# Nanobody variants against a bacterial YdhG-like domain-containing protein

Target, the YdhG-like domain-containing protein: MTPSEQIDDYIAALTDWRGPILAKVRKAFLAADPAMVEQWKYMGSPVWERSGVIAVGNAHKDKVKLTFSHGAALDDPDKLFNNCNGKVWKAIDIHEGDDVDAAALQALIGRAIAFNLTKVKAKK

Starting nanobody, numbered sequentially along the chain: QLQLVESGGGLVQAGGSLRLSCTASGSAFKMGWFRQGPGKEREFVAVIRWDGGIIYYVDSVKGRFTISRDNAKNTLYLQMNSLKSEDTAVYYCAALEEDEFPHIYWGKGTRVTVSS

Modelled complex:
Amino acid sequence: MTPSEQIDDYIAALTDWRGPILAKVRKAFLAADPAMVEQWKYMGSPVWERSGVIAVGNAHKDKVKLTFSHGAALDDPDKLFNNCNGKVWKAIDIHEGDDVDAAALQALIGRAIAFNLTKVKAKK
Amino acid sequence: QLQLVESGGGLVQAGGSLRLSCTASGSAFKMGWFRQGPGKEREFVAVIRWDGGIIYYVDSVKGRFTISRDNAKNTLYLQMNSLKSEDTAVYYCAALEEDEFPHIYWGKGTRVTVSS
């Protein structure tokens, strides 16, 4: 199976509120850049990559968690990050009943893409 | 922090069966098995979520291997049936905790040798 087909199955297996939420999140990642690549990493986790990992999305028992690989380096004017336990990786925990601001999320994804592209150019 | 101890490896004839176990020192969001054959890179074998709801296998083991877990014992299993020589590898238990993502904890591995 391709990574995108594995993510299809992952989302389809979520028969409660987490499924539609993760589908909405996926749509925001794919809409942010036509060159966005879906991957299947971290022990069966959906991953979105653009010149490196942008974020990982997982359904947990009581939340959908989006973990951004360079979250600590990103401007977050909409205050989307609410789980900042990591030094570099930061997360957005989405709970049942939370509203997902797709425009704000897509803007954050765009900043993560720009950061990754800058890192590639800086390597010479 | 999370410690993983594998057991159940050994020598088995092709077509035979083995059951691997992995005891964890605590609970984990996902647990799984990887393997590393002679001269090869470590490869994914199977993964199971804490509730058993999402299970994935690499294509080469589908229908032959079954992953399961016993949360009361914090123990992960891999039932390996219809073993082939290409299944010869060191099998590693792996675990991913909810709040330490993306860190993966690894066991030291257990050797499986499948003879013809």

None of these binders has been made or assayed, so every structure and binding effect is a prediction.

## CDR3 and the neighboring framework

What does P102V/H103R do to the starting nanobody, the first parent sequence? In its CDR3 loop, P102 rests against target Y42 and W89, while H103 has no lasting partner.

Result: The pair is predicted to be tolerated, but brings no gain and is not kept. V102 only grazes target W89, and R103 stays unengaged. Contacts shift elsewhere, including a new salt bridge from binder E98 to target K65, so gains and losses may cancel.

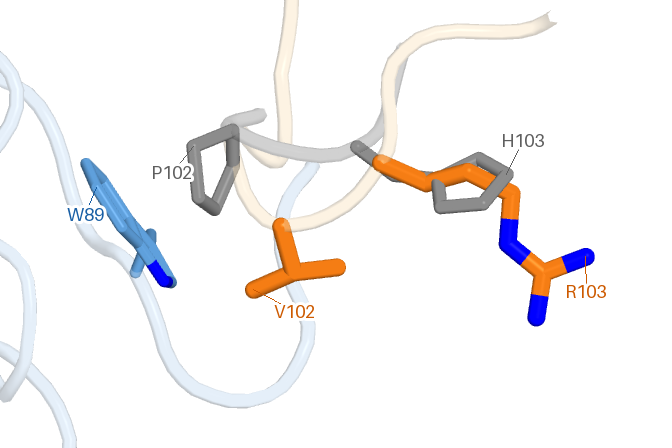
P102V/H103R near target W89, with the old binder laid onto the new pose, old side chains in gray, new ones in orange and target residues in blue. The close-ups each come from a single predicted structure, whose polar contacts are dashed; only those that persist from model to model count as bonds in the text.

How does A94V/P102L fare? It enlarges both the binder's framework residue A94, which touches target M43, and the proline beside target Y42 and W89.

Result: This mutant ranks worse. V94 still meets target M43, but binder F34 no longer does, and L102 trades target W89 for S69. Extra bulk at either site may disturb the fit.

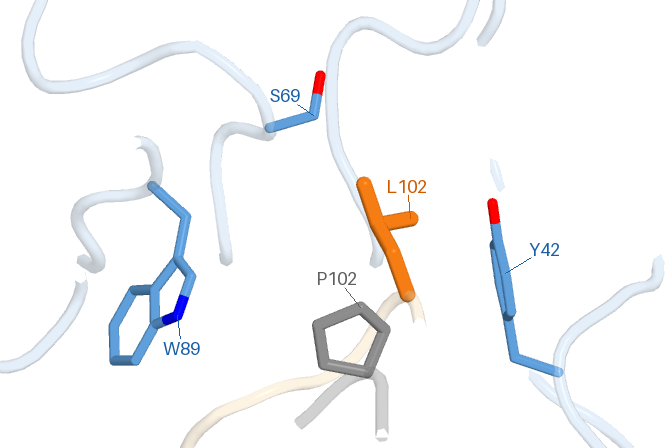
P102L with target Y42, S69 and W89.

## CDR1 beside the target's strand

Does a hydroxyl matter in F29Y? Binder F29 lies against target N58, A59 and H60.

Result: The prediction is about level, and the parent sequence stays. Y29 keeps its contacts with target N58 and H60 and hydrogen-bonds to the A59 backbone. That bond may only repay the cost of taking the hydroxyl out of water.

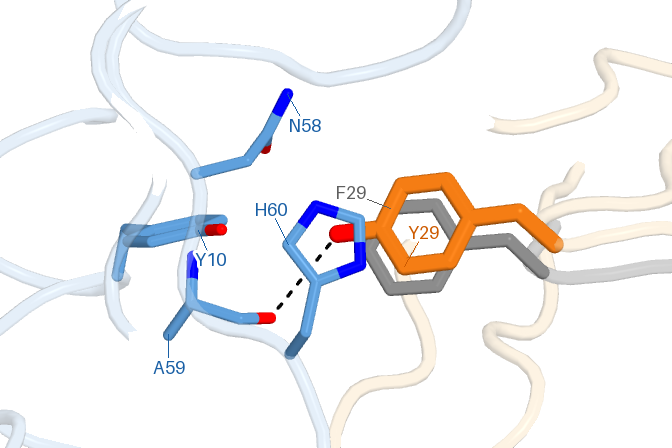
F29Y with target Y10, N58, A59 and H60.

## Around target Y42 and M43

What happens with F101I? The binder's F101 ring touches target Y42, V56, T67 and W89.

Result: The swap is predicted to be tolerated, without displacing the parent sequence. I101 retains only target V56, suggesting that the ring's broad contact gives little net benefit.

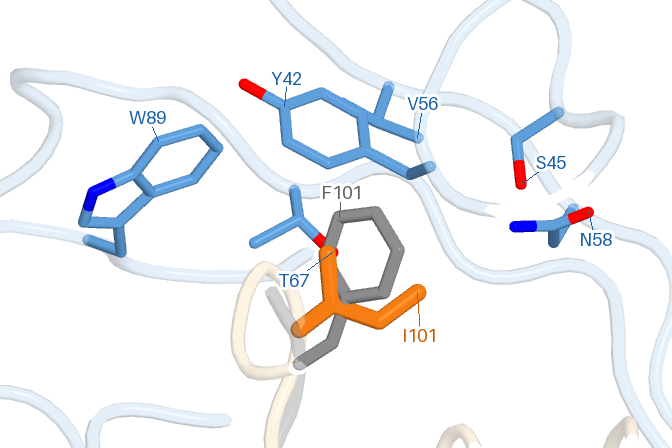
F101I with target Y42, V56, T67 and W89.

And G32M/F101L? Leucine replaces the same ring, while methionine replaces binder G32, which just brushes target M43.

Result: The mutant comes out far behind in the prediction, with no reliable binding arrangement. Since isoleucine is tolerated at 101, crowding by binder M32 is a plausible cause, though the swaps are not separated.

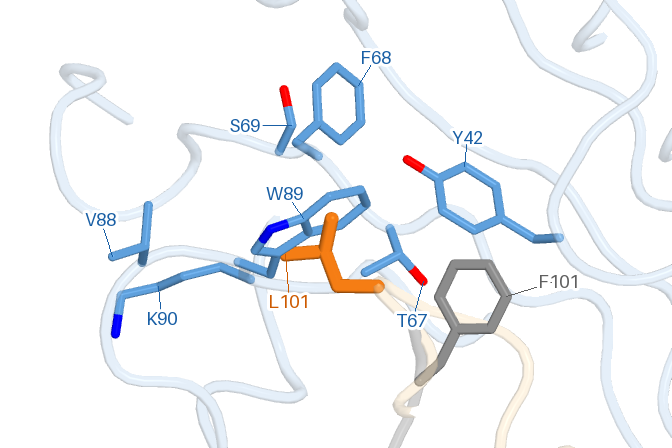
F101L laid onto the earlier design's pose, near target Y42, T67, S69 and W89.

What does A94W do where the binder's small alanine meets target M43?

Result: It is predicted to be severely damaging, and the binder cannot be placed with confidence. There is probably no room for an indole, a reading consistent with the earlier setback involving valine.

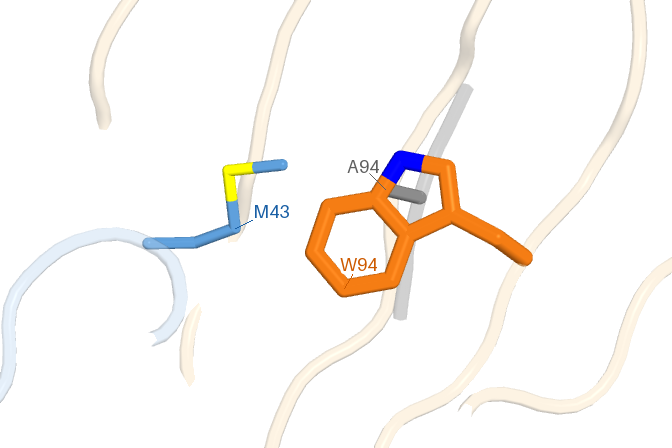
A94W beside target M43.

What if F101G removes the binder side chain that touches target Y42, V56, T67 and W89?

Result: This mutant comes out far ahead in the prediction and becomes the parent sequence. G101 scarcely reaches target T67 and W89. Binder E98 now hydrogen-bonds to target N58 and H60, while binder K30 loses its bond to N58. Glycine's small size and backbone freedom may let the loop settle in a way the larger residues prevent.

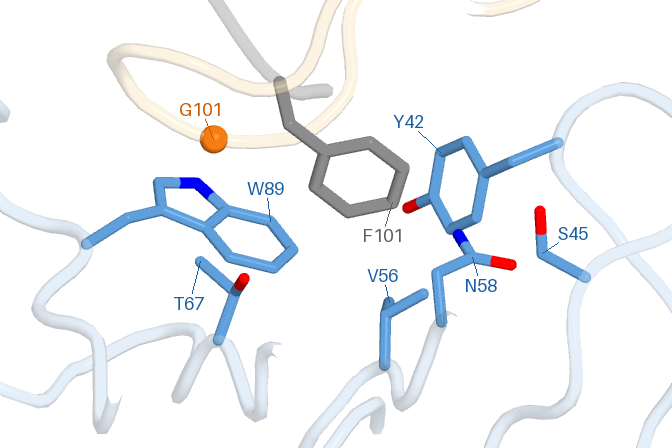
F101G with target Y42, V56, N58, T67 and W89.

## Contacts across the binder's loops

With G101 in place, how does W50L/E100D compare? Binder W50 leans on target K61, and binder E100 on the target's loop residues N85 and G86.

Result: It is inferior by the score and is set aside. L50 has no steady partner. D100 keeps target G86 and hydrogen-bonds to the backbone of K87 and W89, but binder E98 stops packing against target K65. The shorter acid may pull CDR3 out of position, though either swap could contribute.

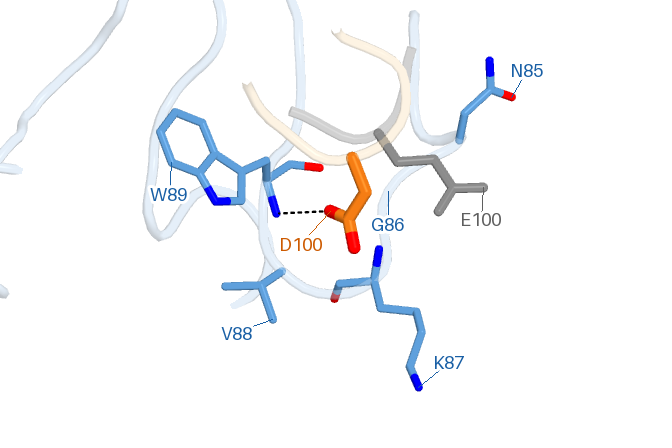
E100D with target N85, G86, K87 and W89.

What about W50L/P102E? The binder's tryptophan at target K61 changes again, now with the proline at target Y42 and W89.

Result: The mutant ranks far worse, and no dependable complex emerges. Glutamate may be costly because it brings charge to an aromatic patch and removes proline's restraint on the loop.

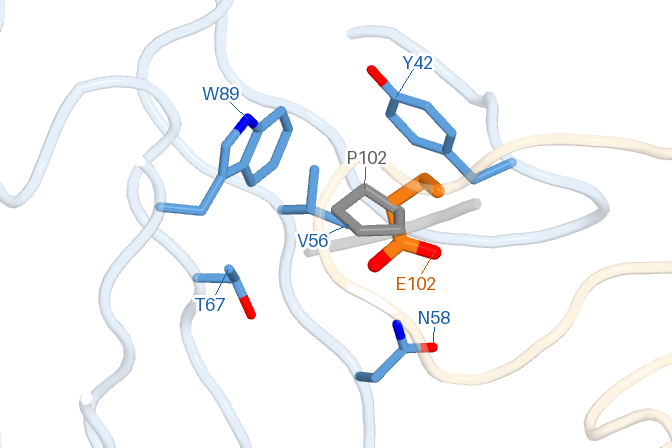
P102E with target Y42, V56, T67 and W89.

Where does F29Y/E98D land? Binder F29 now touches target N58 and H60, while binder E98 hydrogen-bonds to both and lies against target K65.

Result: It comes out behind in the prediction. Y29 again bonds to the backbone of target A59. D98 forms a salt bridge with target K65 but lacks the bonds to N58 and H60. Because F29Y is neutral in the starting design, aspartate's shorter reach is the likelier problem.

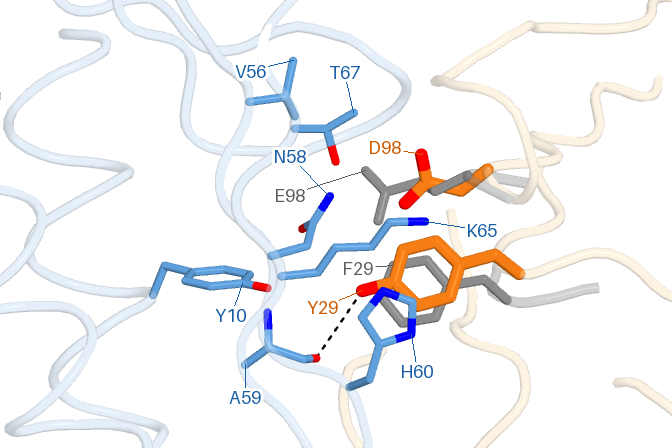
F29Y/E98D with target N58, A59, H60 and K65.

What follows from L96T, where the binder's leucine sits against target Y42?

Result: This single swap is predicted to be very damaging, leaving the binding geometry uncertain. Threonine is shorter, polar and branched near the backbone, so it probably covers the ring poorly.

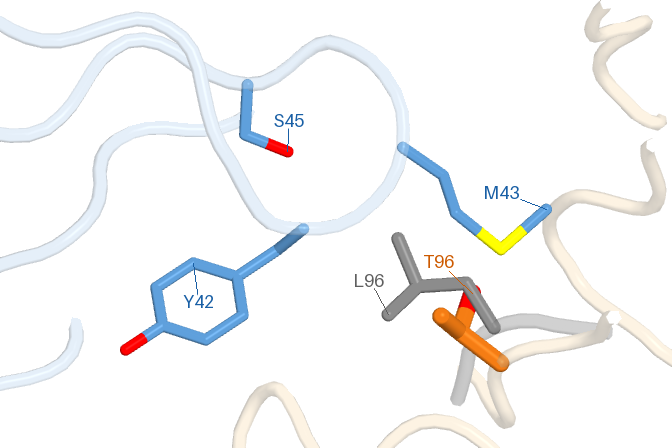
L96T with target Y42, M43 and S45.

How does E100D/P102V behave? These binder positions flank G101, with E100 at target N85 and G86, and P102 at target Y42 and W89.

Result: The pair is far inferior by the score. V102 touches target Y42, V56, T67 and W89, yet D100 disengages and binder E98 loses its hold on target N58 and its packing against K65. Local packing seems to come at the expense of the wider loop.

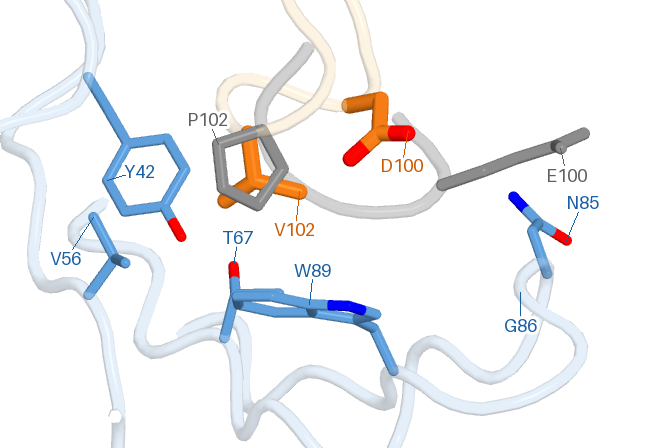
E100D/P102V with target Y42, V56, T67, N85, G86 and W89.

Does E100D/P102E differ? It replaces the same binder residues, this time offering glutamate to target Y42 and W89.

Result: It also ranks far worse, with no trustworthy pose. Both mutants carrying P102E behave this way, which suggests a poorly placed charge, although that swap never appears alone.

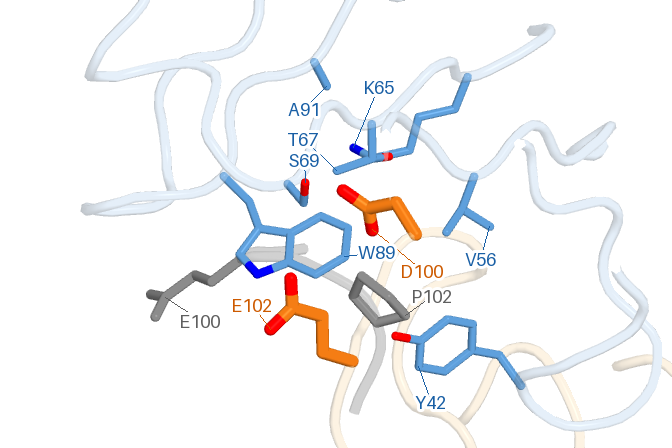
E100D/P102E laid onto the earlier design's pose, near target Y42, V56, K65 and W89.

What does E100S do by itself, removing the binder's charge beside target N85 and G86?

Result: It ranks about the same, so E100 stays. S100 only skims target N85, G86 and W89, implying that neither a long side chain nor a charge is essential here.

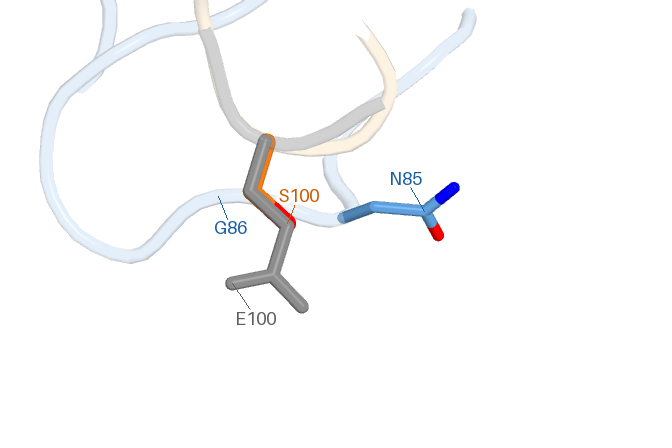
E100S with target N85 and G86.

How do the aromatic rings of K30Y/L96W fare? Binder K30 hydrogen-bonds to the backbone of target M43 and G44, and binder L96 contacts target Y42.

Result: The mutant falls far behind in the prediction and has no convincing placement. Losing lysine's amino group, a good partner for backbone carbonyls, could explain this, as could crowding by either ring.

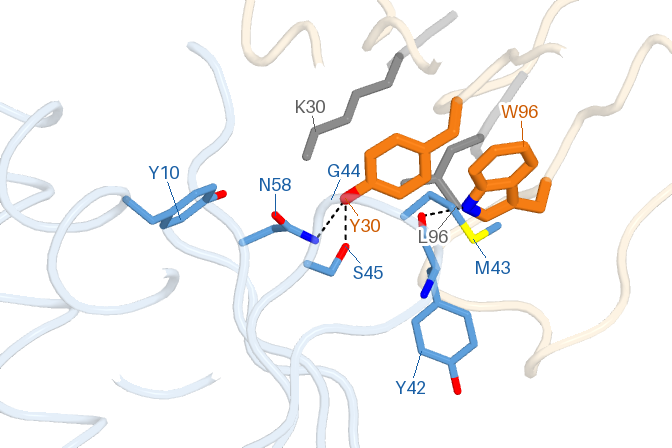
K30Y/L96W with target Y42, M43 and G44.

## CDR2 near target R18 and K61

What does R49D/W50L change? Binder R49 sits near the similarly positive R18 of a target helix, and binder W50 touches target K61.

Result: The pair is predicted to be advantageous and is carried forward. Neither new residue makes a lasting target contact, and binder E100 lets go of target N85. Relief of charge repulsion is a reasonable explanation, since the other W50L mutants rank worse, but neither swap is tried alone.

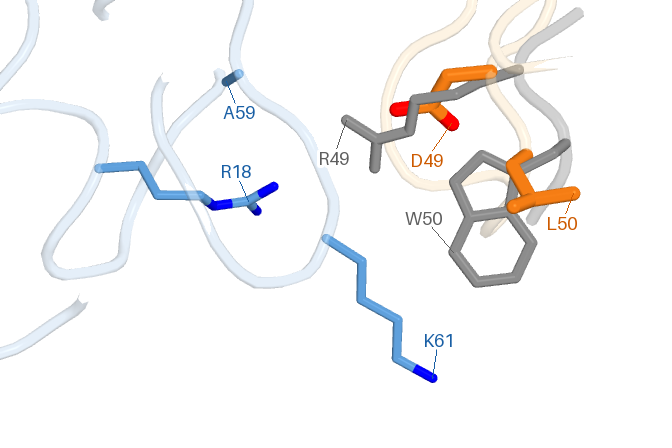
R49D/W50L with target R18, A59 and K61.

## What the target wants

The best design carries R49D/W50L/F101G and ranks far better than the start, with a confidently predicted interface.

Its sequence: QLQLVESGGGLVQAGGSLRLSCTASGSAFKMGWFRQGPGKEREFVAVIDLDGGIIYYVDSVKGRFTISRDNAKNTLYLQMNSLKSEDTAVYYCAALEEDEGPHIYWGKGTRVTVSS

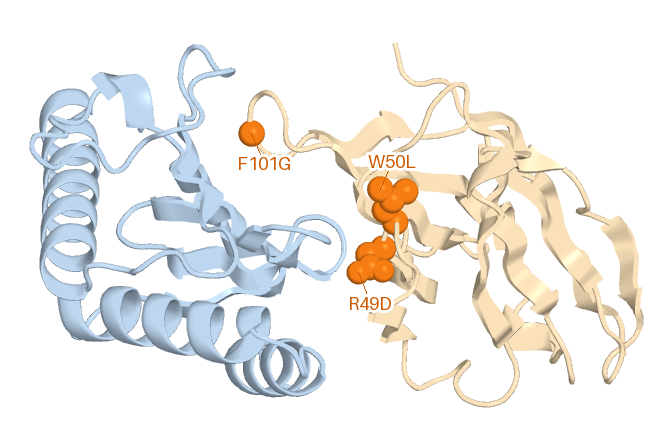
The whole final complex, with the target pale blue, the binder pale orange and side chains that differ from the start as orange spheres.

The predictions favor a hydrophobic cradle for target M43, formed by binder F34, V47, I104 and a small A94. Beside it, they favor binder L96 against target Y42, and binder P102 against target Y42, V56 and W89. An aromatic residue at binder position 29 suits the target strand from N58 to H60.

The favored polar anchors are long side chains: binder K30 reaches the backbone of target M43 and G44, and binder E98 reaches target N58 and H60. Glycine is preferred at binder position 101, glutamate or serine serves at 100, and D49 with L50 avoids a positive charge near target R18.

On the binder, the predictions argue against bulk at 94 and threonine at 96. Less directly, through paired swaps, they disfavor methionine at 32, tyrosine at 30 with tryptophan at 96, aspartate at 98 or 100, and glutamate at 102.